Antibody mutations against a bacterial biotin/lipoyl-binding carrier protein

Target, a bacterial biotin/lipoyl-binding carrier protein: MTEVKAELVGNVWKITAKPGDQVAEDDVLMILESMKMEIPVTAPRAGRVSEIRVKETEVVKEGQVLVVLE

Starting antibody Fv, with its heavy (H:) and light (L:) chains each numbered sequentially: VH: QVQLVQSGAEVKKPGSSVKVSCKASGYTFTSYNMHWVRQAPGQGLEWIGVISIRMDSAAYNQKFKGRATITADKSTSTAYMELSSLRSEDTAVYYCARDFYSTRPGVRQSFVWGQGTLVTVSS VL: QIQLTQSPSSLSASVGDRVTITCSASSSVKYIYWYQQKPGKAPKAWIYKTSKLASGVPSRFSGSGSGTDYTLTISSLQPEDFATYYCQQFNFTSSTFGGGTKVEIK

Co-folded model of the target and the binder:
């Protein structure tokens, strides 16, 4: 089990991954917007997405868990 | 095949401006940020700034704020960096570089550099 | 602005030697990126996300580190490894490069 966390405060612009998806290392899971820039959130390893813990438009904090991989 | 092709070398006088272009091909232009980096002769790499193509929004190294303007034209898949009030210490090779990270699912991560554009500033 | 200090600024080593280059950040960073540049050429992506080799990079190269201290290691130096190596950090709206380490083959 791996928790994928936000690296900075931002809002969730687009969630591209879904629960059940098999992702490879570095696949884009979602995109945050912060400081007028797009910030990709990527998979730290290959795995299956078990949870998406945030919704589009939600403001997230640094260290907040965004995605859980099995 | 991913390519970044930059405009040709320029010779400029102090006080003038230069606009370097960087034409992208072989990938979805709006799916990657574009960086600009320069290298003075015999010196290291210096980051100038970055643009989000999709958001049409740029961020700059504070050293260049007020002199550098980074823009893009989506219709021609071309990024631009303009540097004004040129001085002799602005003599450098200017590179565009596509970010590692794509905002599209399933696209492989890679970093790509343009061939560089020599800008010479002399009186 | 986060500053990156590379050490050494230059080195000479023999073919087969183990070479280690360091990159120290003025404050904690999550990842360091490494580039190889040969004279007259654009830099090439070499190591990304601290430890992952870019496509085509020989397995004798490795990267490691965390926090403020990062390394690039060449386990057995080859003649084609003559180049200058740069480290970089970025936080999506800002970036800095280290000053570079020139590697020369004896």
């Amino acid at each position: 089990m791996t928790e994928v966390k936000a690296e900075l405060v931002g809002n969730v612009w687009k969630i591209t991954a879904k629960p059940g998806d098999q992702v490879a290392e570095d696949d884009v899971l979602m995109i945050l917007e912060s400081m007028k820039m797009e910030i990709p959130v990527t998979a730290p390893r290959a795995g299956r997405v078990s949870e998406i813990r945030v919704k589009e438009t939600e403001v997230v904090k640094e260290g907040q868990v965004l995605v859980v991989l099995e | 095949q991913v390519q970044l092709v930059q405009s040709g070398a320029e010779v400029k006088k102090p006080g003038s401006s230069v606009k370097v272009s960087c034409k992208a091909s072989g990938y979805t232009f709006t799916s990657y940020n574009m960086h600009w980096v320069r290298q003075a002769p015999g010196q290291g790499l210096e980051w100038i700034g970055v643009i989000s193509i999709r958001m049409d929004s740029a961020a700059y190294n504070q050293k260049f704020k007020g002199r550098a303007t980074i823009t893009a034209d989506k219709s021609t898949s071309t990024a631009y960096m303009e540097l004004s009030s040129l001085r002799s210490e602005d003599t450098a090779v200017y590179y565009c570089a596509r970010d590692f990270y794509s905002t599209r699912p399933g696209v492989r991560q890679s970093f790509v550099w343009g061939q560089g554009t020599l800008v010479t500033v002399s009186s | 602005q986060i500053q990156l200090t590379q050490s050494p600024s230059s080195l000479s080593a023999s073919v087969g030697d183990r070479v280690t280059i360091t990159c120290s950040a003025s404050s904690s960073v999550k990842y360091i990126y490494w580039y190889q540049q040969k004279p007259g050429k654009a830099p090439k992506a070499w190591i990304y996300k601290t430890s992952k080799l870019a496509s085509g990079v020989p397995s004798r190269f490795s990267g490691s580190g965390s926090g403020t201290d990062y390394t690039l290691t060449i386990s057995s130096l080859q003649p084609e490894d003559f180049a200058t190596y740069y480290c970089q950090q970025f936080n999506f709206t800002s970036s800095t490069f280290g000053g570079g380490t020139k590697v020369e083959i004896k």

All structures and binding effects described here were computed, not measured.

1. H:Ser102Thr + L:Thr93Ser left predicted binding essentially unchanged from the starting design, which remained the parent sequence. In CDR-L3, L:Thr93 had rested against target Met35 and Met37, whereas serine, one methyl group smaller, only grazed them. Either residue at H:102 in CDR-H3 made marginal contact with target Val28 and Pro40. Elsewhere, H:Gln109 lost its hydrogen bond to the backbone of target Asp26.

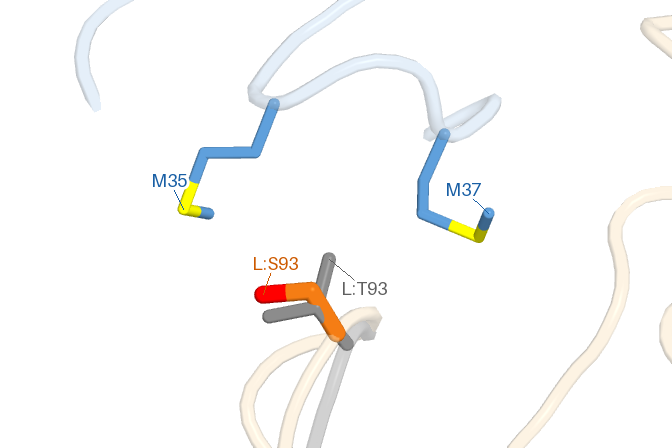
L:Thr93Ser is shown with the old side chain in gray, the new one in orange, and target Met35 and Met37 in blue. Each close-up shows one of several predicted models, with close polar atoms joined by dashes; the text counts only contacts that most of the models share.

2. H:Met55Arg + H:Ser57Ile, both in CDR-H2, reduced predicted binding. In the parent sequence, H:Met55 lay against target Glu33, Lys36, Met37 and Glu38, and H:Ser57 hydrogen-bonded to the Lys36 backbone. The mutant could not be placed reliably on the target, so its contacts were unknown. A positive charge near Lys36 and the loss of the serine hydroxyl were both possible causes.

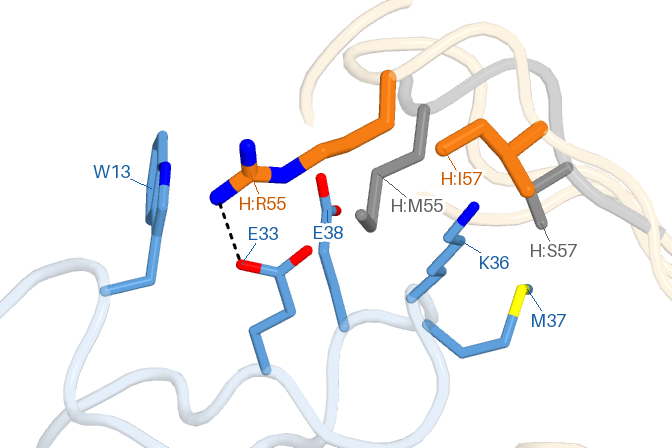
H:Met55Arg + H:Ser57Ile is shown with target Trp13, Glu33, Lys36, Met37 and Glu38.

3. With H:Met55Leu + L:Tyr48Phe, predicted binding stayed about the same, and the parent sequence was kept. Leucine, hydrophobic and similar in size, preserved methionine's contacts. At framework position L:48, removing the hydroxyl removed a hydrogen bond to target Asp26, and H:Gln109 also lost contact with that residue, at no evident net cost.

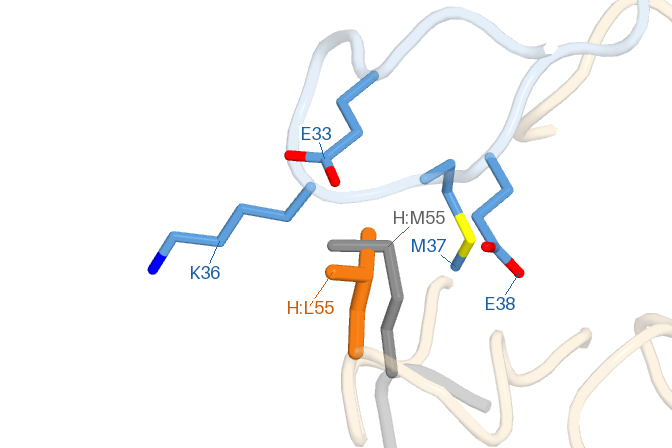
H:Met55Leu appears beside target Glu33, Lys36, Met37 and Glu38.

4. H:Asn33Gln + H:Met55Leu improved predicted binding and became the parent sequence. In CDR-H1, asparagine had scarcely reached target Glu38. Glutamine, one methylene longer, packed against this strand residue and hydrogen-bonded to its backbone. Leucine again kept methionine's contacts, while target Asp26 gained packing from L:Lys49 and lost its contacts with H:Gln109. Glutamine's reach was a plausible explanation, although that mutation was never tested alone.

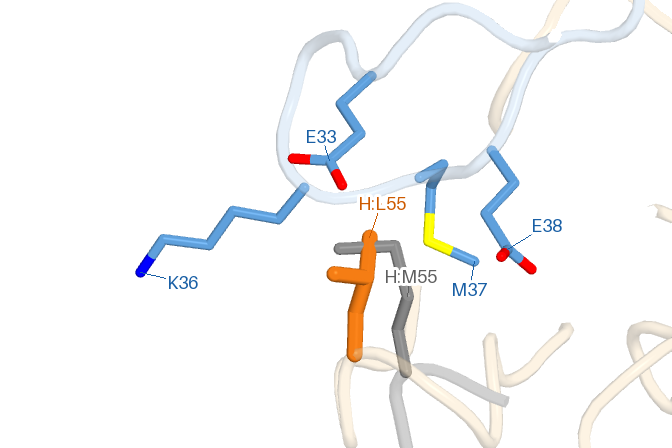
H:Met55Leu is drawn among target Glu33, Lys36, Met37 and Glu38.

5. H:Val50Ile + H:Gln109Asn gave improved predicted binding, and both mutations were carried forward. In CDR-H3, H:Gln109 had no stable target contact in the parent sequence, but the shorter asparagine hydrogen-bonded to the backbone of target Asp26. In CDR-H2, isoleucine touched target Met37 more lightly than valine had. The recovered hydrogen bond may have helped, but the two effects could not be separated.

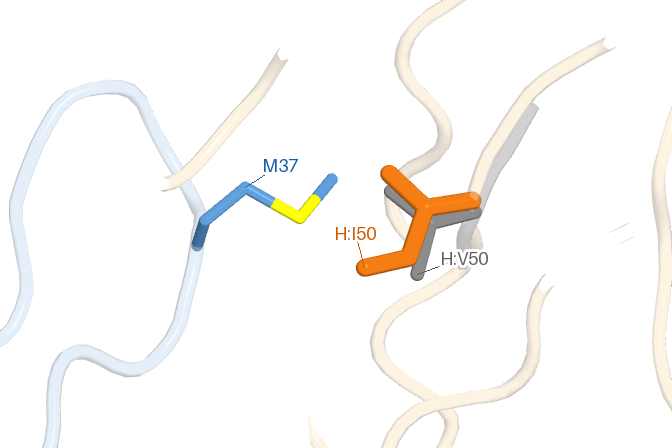
H:Val50Ile is shown next to target Met37.

6. H:Gln33Asn + H:Ser57Val greatly reduced predicted binding. The pair replaced residues that had hydrogen-bonded to the target backbone at Glu38 and Lys36, respectively. A shorter amide and a nonpolar side chain might have lost both bonds, but the modelled complex was too uncertain to show this.

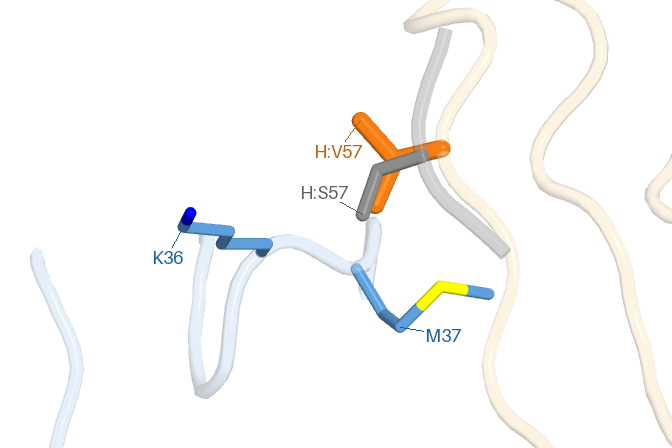
H:Ser57Val appears with target Lys36 and Met37.

7. For H:Thr103Gly + L:Phe92Arg, predicted binding was sharply reduced. H:Thr103 in CDR-H3 had packed against target Trp13 and Ile31, whereas glycine only brushed Thr16 and Ile31. In CDR-L3, arginine kept phenylalanine's contacts with target Leu8 and Ile39 and traded packing against Glu7 for a bond to its backbone. H:Ser52 also lost a hydrogen bond to target Glu38. Lost packing, a more flexible loop or a charge beside hydrophobic residues could have outweighed the new bond.

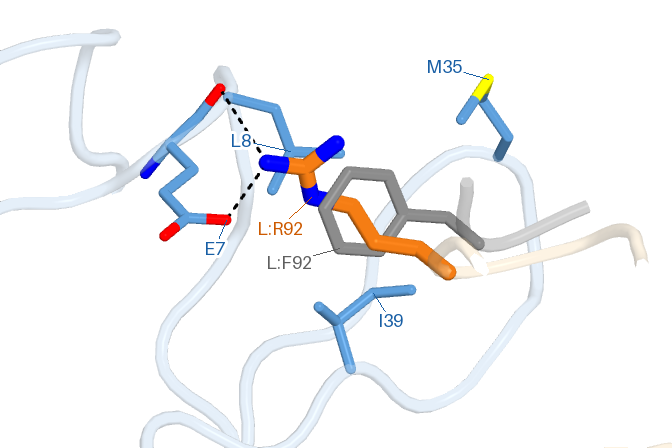
L:Phe92Arg is drawn with target Glu7, Leu8, Met35 and Ile39.

8. H:Tyr101Ile + H:Asn109Leu, both in CDR-H3, made little difference to predicted binding and was not retained. Tyrosine had covered target Val28, Pro40 and Thr42, of which isoleucine kept only Pro40. Leucine gave up the bond to the target Asp26 backbone. The contacts did not explain this tolerance, which cautioned against treating that bond as essential.

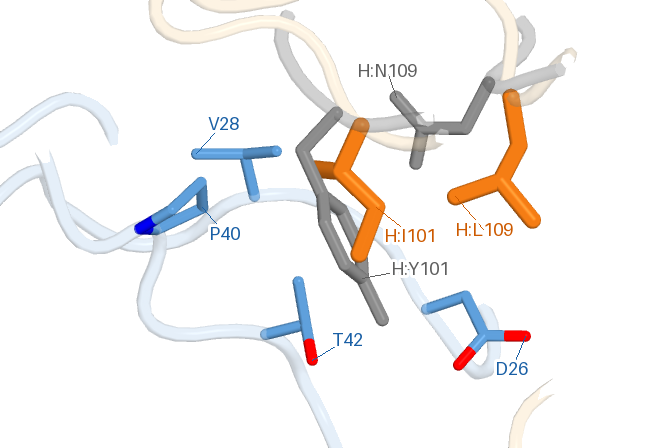
H:Tyr101Ile + H:Asn109Leu is shown with target Asp26, Val28, Pro40 and Thr42.

9. H:Leu55Thr + H:Ser57Arg strongly reduced predicted binding. The smaller, polar threonine lost leucine's packing, retaining only glancing contact with target Glu33 and Lys36. Arginine lay against Lys36 without serine's backbone hydrogen bond, and L:Thr93 no longer packed against target Met35. Poorer coverage of this segment and neighbouring positive charges may both have contributed.

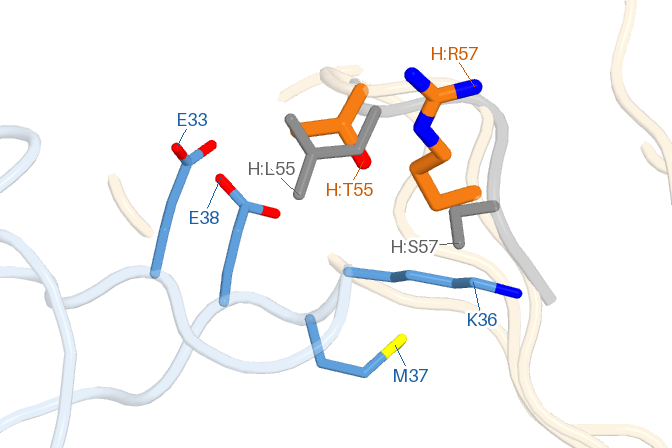
H:Leu55Thr + H:Ser57Arg appears alongside target Glu33, Lys36, Met37 and Glu38.

10. With H:Arg54Lys + H:Ser57Glu, predicted binding was greatly reduced. H:Arg54 in CDR-H2 had formed salt bridges with target Glu33 and Glu38 while resting against Trp13. Lysine kept only the Trp13 contact, suggesting that charge alone could not replace the broad guanidinium group. Glutamate touched target Lys36 but lost the backbone bond and formed no salt bridge. H:Leu55 also lost its packing against Lys36.

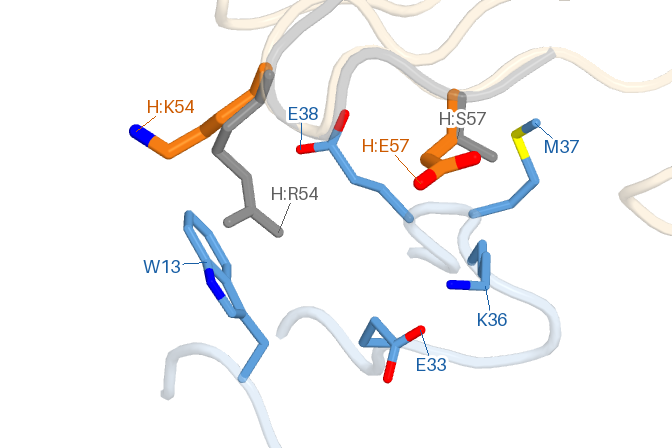
H:Arg54Lys + H:Ser57Glu is drawn with target Trp13, Glu33, Lys36, Met37 and Glu38.

11. H:Tyr101Trp + H:Phe111Tyr, both in CDR-H3, improved predicted binding, and this mutant became the parent sequence. The larger indole kept target Pro40 and Thr42 and reached Asp26 in place of Val28. H:Thr103 gained packing against target Glu38, while L:Lys49 lost a hydrogen bond to Thr42. Neither residue at H:111 contacted the target consistently, although an indirect effect on the loop remained possible.

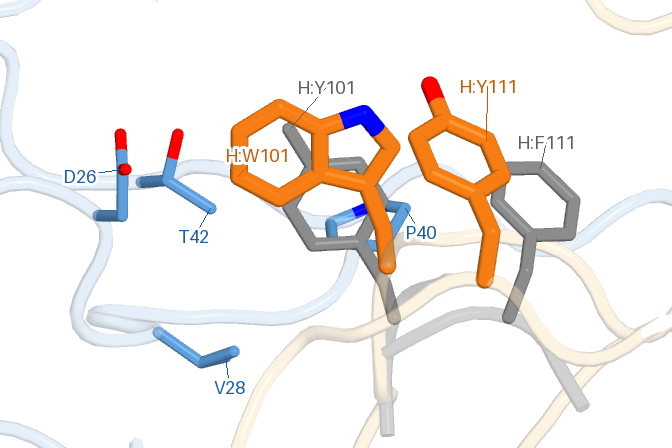
H:Tyr101Trp + H:Phe111Tyr is shown with target Asp26, Val28, Pro40 and Thr42.

12. H:Ser57Asn + L:Tyr31Phe led to reduced predicted binding. Asparagine preserved both the packing and the backbone bond at target Lys36. In CDR-L1, tyrosine had packed against and hydrogen-bonded to target Glu7, which phenylalanine hardly touched. New contacts from H:Ser52 to target Met37 and from L:Lys49 to target Thr42 evidently did not compensate. The missing tyrosine hydroxyl was a plausible cause, but a cost from asparagine could not be excluded.

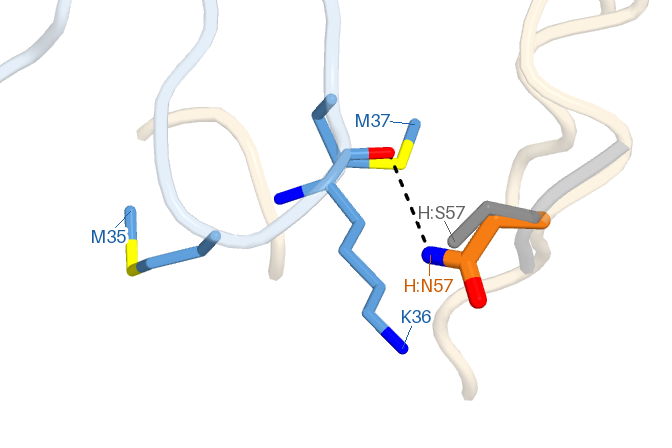
H:Ser57Asn appears beside target Met35, Lys36 and Met37.

13. After H:Leu55Ile + H:Thr103Val, predicted binding was practically unchanged, so the parent sequence stood. Isoleucine kept target Glu33, Met37 and Glu38 but lost Lys36. Valine, shaped much like threonine, kept target Glu38 and exchanged Ile31 for Pro40. Both positions appeared to tolerate nonpolar replacements of similar size.

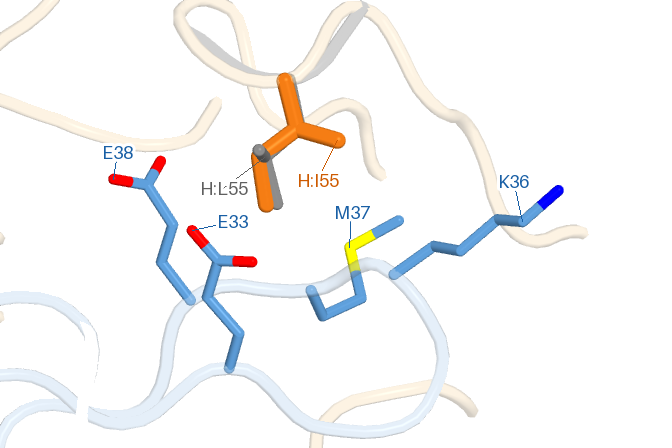
H:Leu55Ile is drawn with target Glu33, Lys36, Met37 and Glu38.

14. H:Gln33Asn + H:Trp101Tyr, a return to two starting residues, sharply reduced predicted binding. Asparagine lost the packing and backbone bond at target Glu38, and H:Leu55 lost its packing against target Glu33. Tyrosine touched the same target residues as tryptophan. This was consistent with glutamine's length mattering, although the smaller ring could also have contributed.

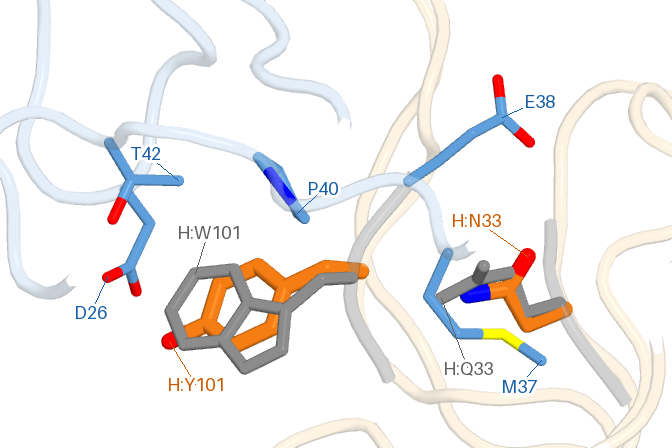
H:Gln33Asn + H:Trp101Tyr is shown with target Asp26, Met37, Glu38, Pro40 and Thr42.

15. H:Ala58Tyr + L:Tyr48Thr greatly reduced predicted binding. L:Tyr48 had packed against and hydrogen-bonded to target Asp26, whereas threonine made no lasting contact. Either residue at H:58 in CDR-H2 merely skimmed target Met37. L:Phe92 lost its packing against target Leu8, though L:Lys49 regained its bond to Thr42. Since phenylalanine at L:48 had been tolerated in mutant 3, losing the ring or adding bulk at H:58 seemed a likelier cause than losing the hydrogen bond alone.

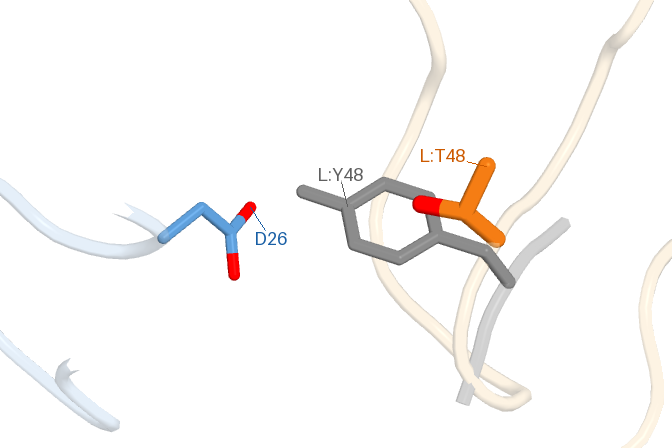
L:Tyr48Thr appears with target Asp26.

The best design was mutant 11, which carried H:Asn33Gln + H:Val50Ile + H:Met55Leu + H:Tyr101Trp + H:Gln109Asn + H:Phe111Tyr. Its predicted binding was greatly improved over the start, and its interface was modelled with confidence.

Final sequence: VH: QVQLVQSGAEVKKPGSSVKVSCKASGYTFTSYQMHWVRQAPGQGLEWIGIISIRLDSAAYNQKFKGRATITADKSTSTAYMELSSLRSEDTAVYYCARDFWSTRPGVRNSYVWGQGTLVTVSS VL: QIQLTQSPSSLSASVGDRVTITCSASSSVKYIYWYQQKPGKAPKAWIYKTSKLASGVPSRFSGSGSGTDYTLTISSLQPEDFATYYCQQFNFTSSTFGGGTKVEIK

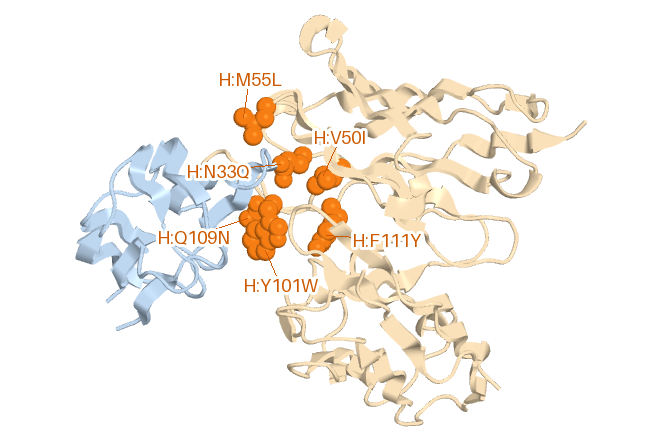
The whole final complex is shown with the target in pale blue, the binder in pale orange, and side chains that differ from the start as orange spheres.

The predictions favored a close fit along the target segment from Glu33 to Glu38. This meant glutamine at H:33 and serine at H:57 for backbone hydrogen bonds, arginine at H:54 to bridge both glutamates, and leucine, isoleucine or methionine at H:55 for packing. H:Ile50 and H:Ser52 added contacts to the same segment.

Around target Asp26, Pro40 and Thr42, the favored combination included H:Trp101, H:Asn109 and an aromatic ring at L:48, although H:101 and H:109 tolerated aliphatic residues. Threonine or valine suited H:103. L:Tyr31 bonded to target Glu7 and L:Phe92 covered target Leu8 and Ile39. L:Lys30 and L:Lys52, which were never varied, paired with acidic target residues.

The predictions disfavored shortening H:Gln33, lysine at H:54, threonine at H:55, glycine at H:103, phenylalanine at L:31, arginine at L:92, and H:Ala58Tyr + L:Tyr48Thr. Every mutant that replaced H:Ser57 also had reduced predicted binding. Because all mutations came in pairs, these cautions applied most firmly to the combinations tested.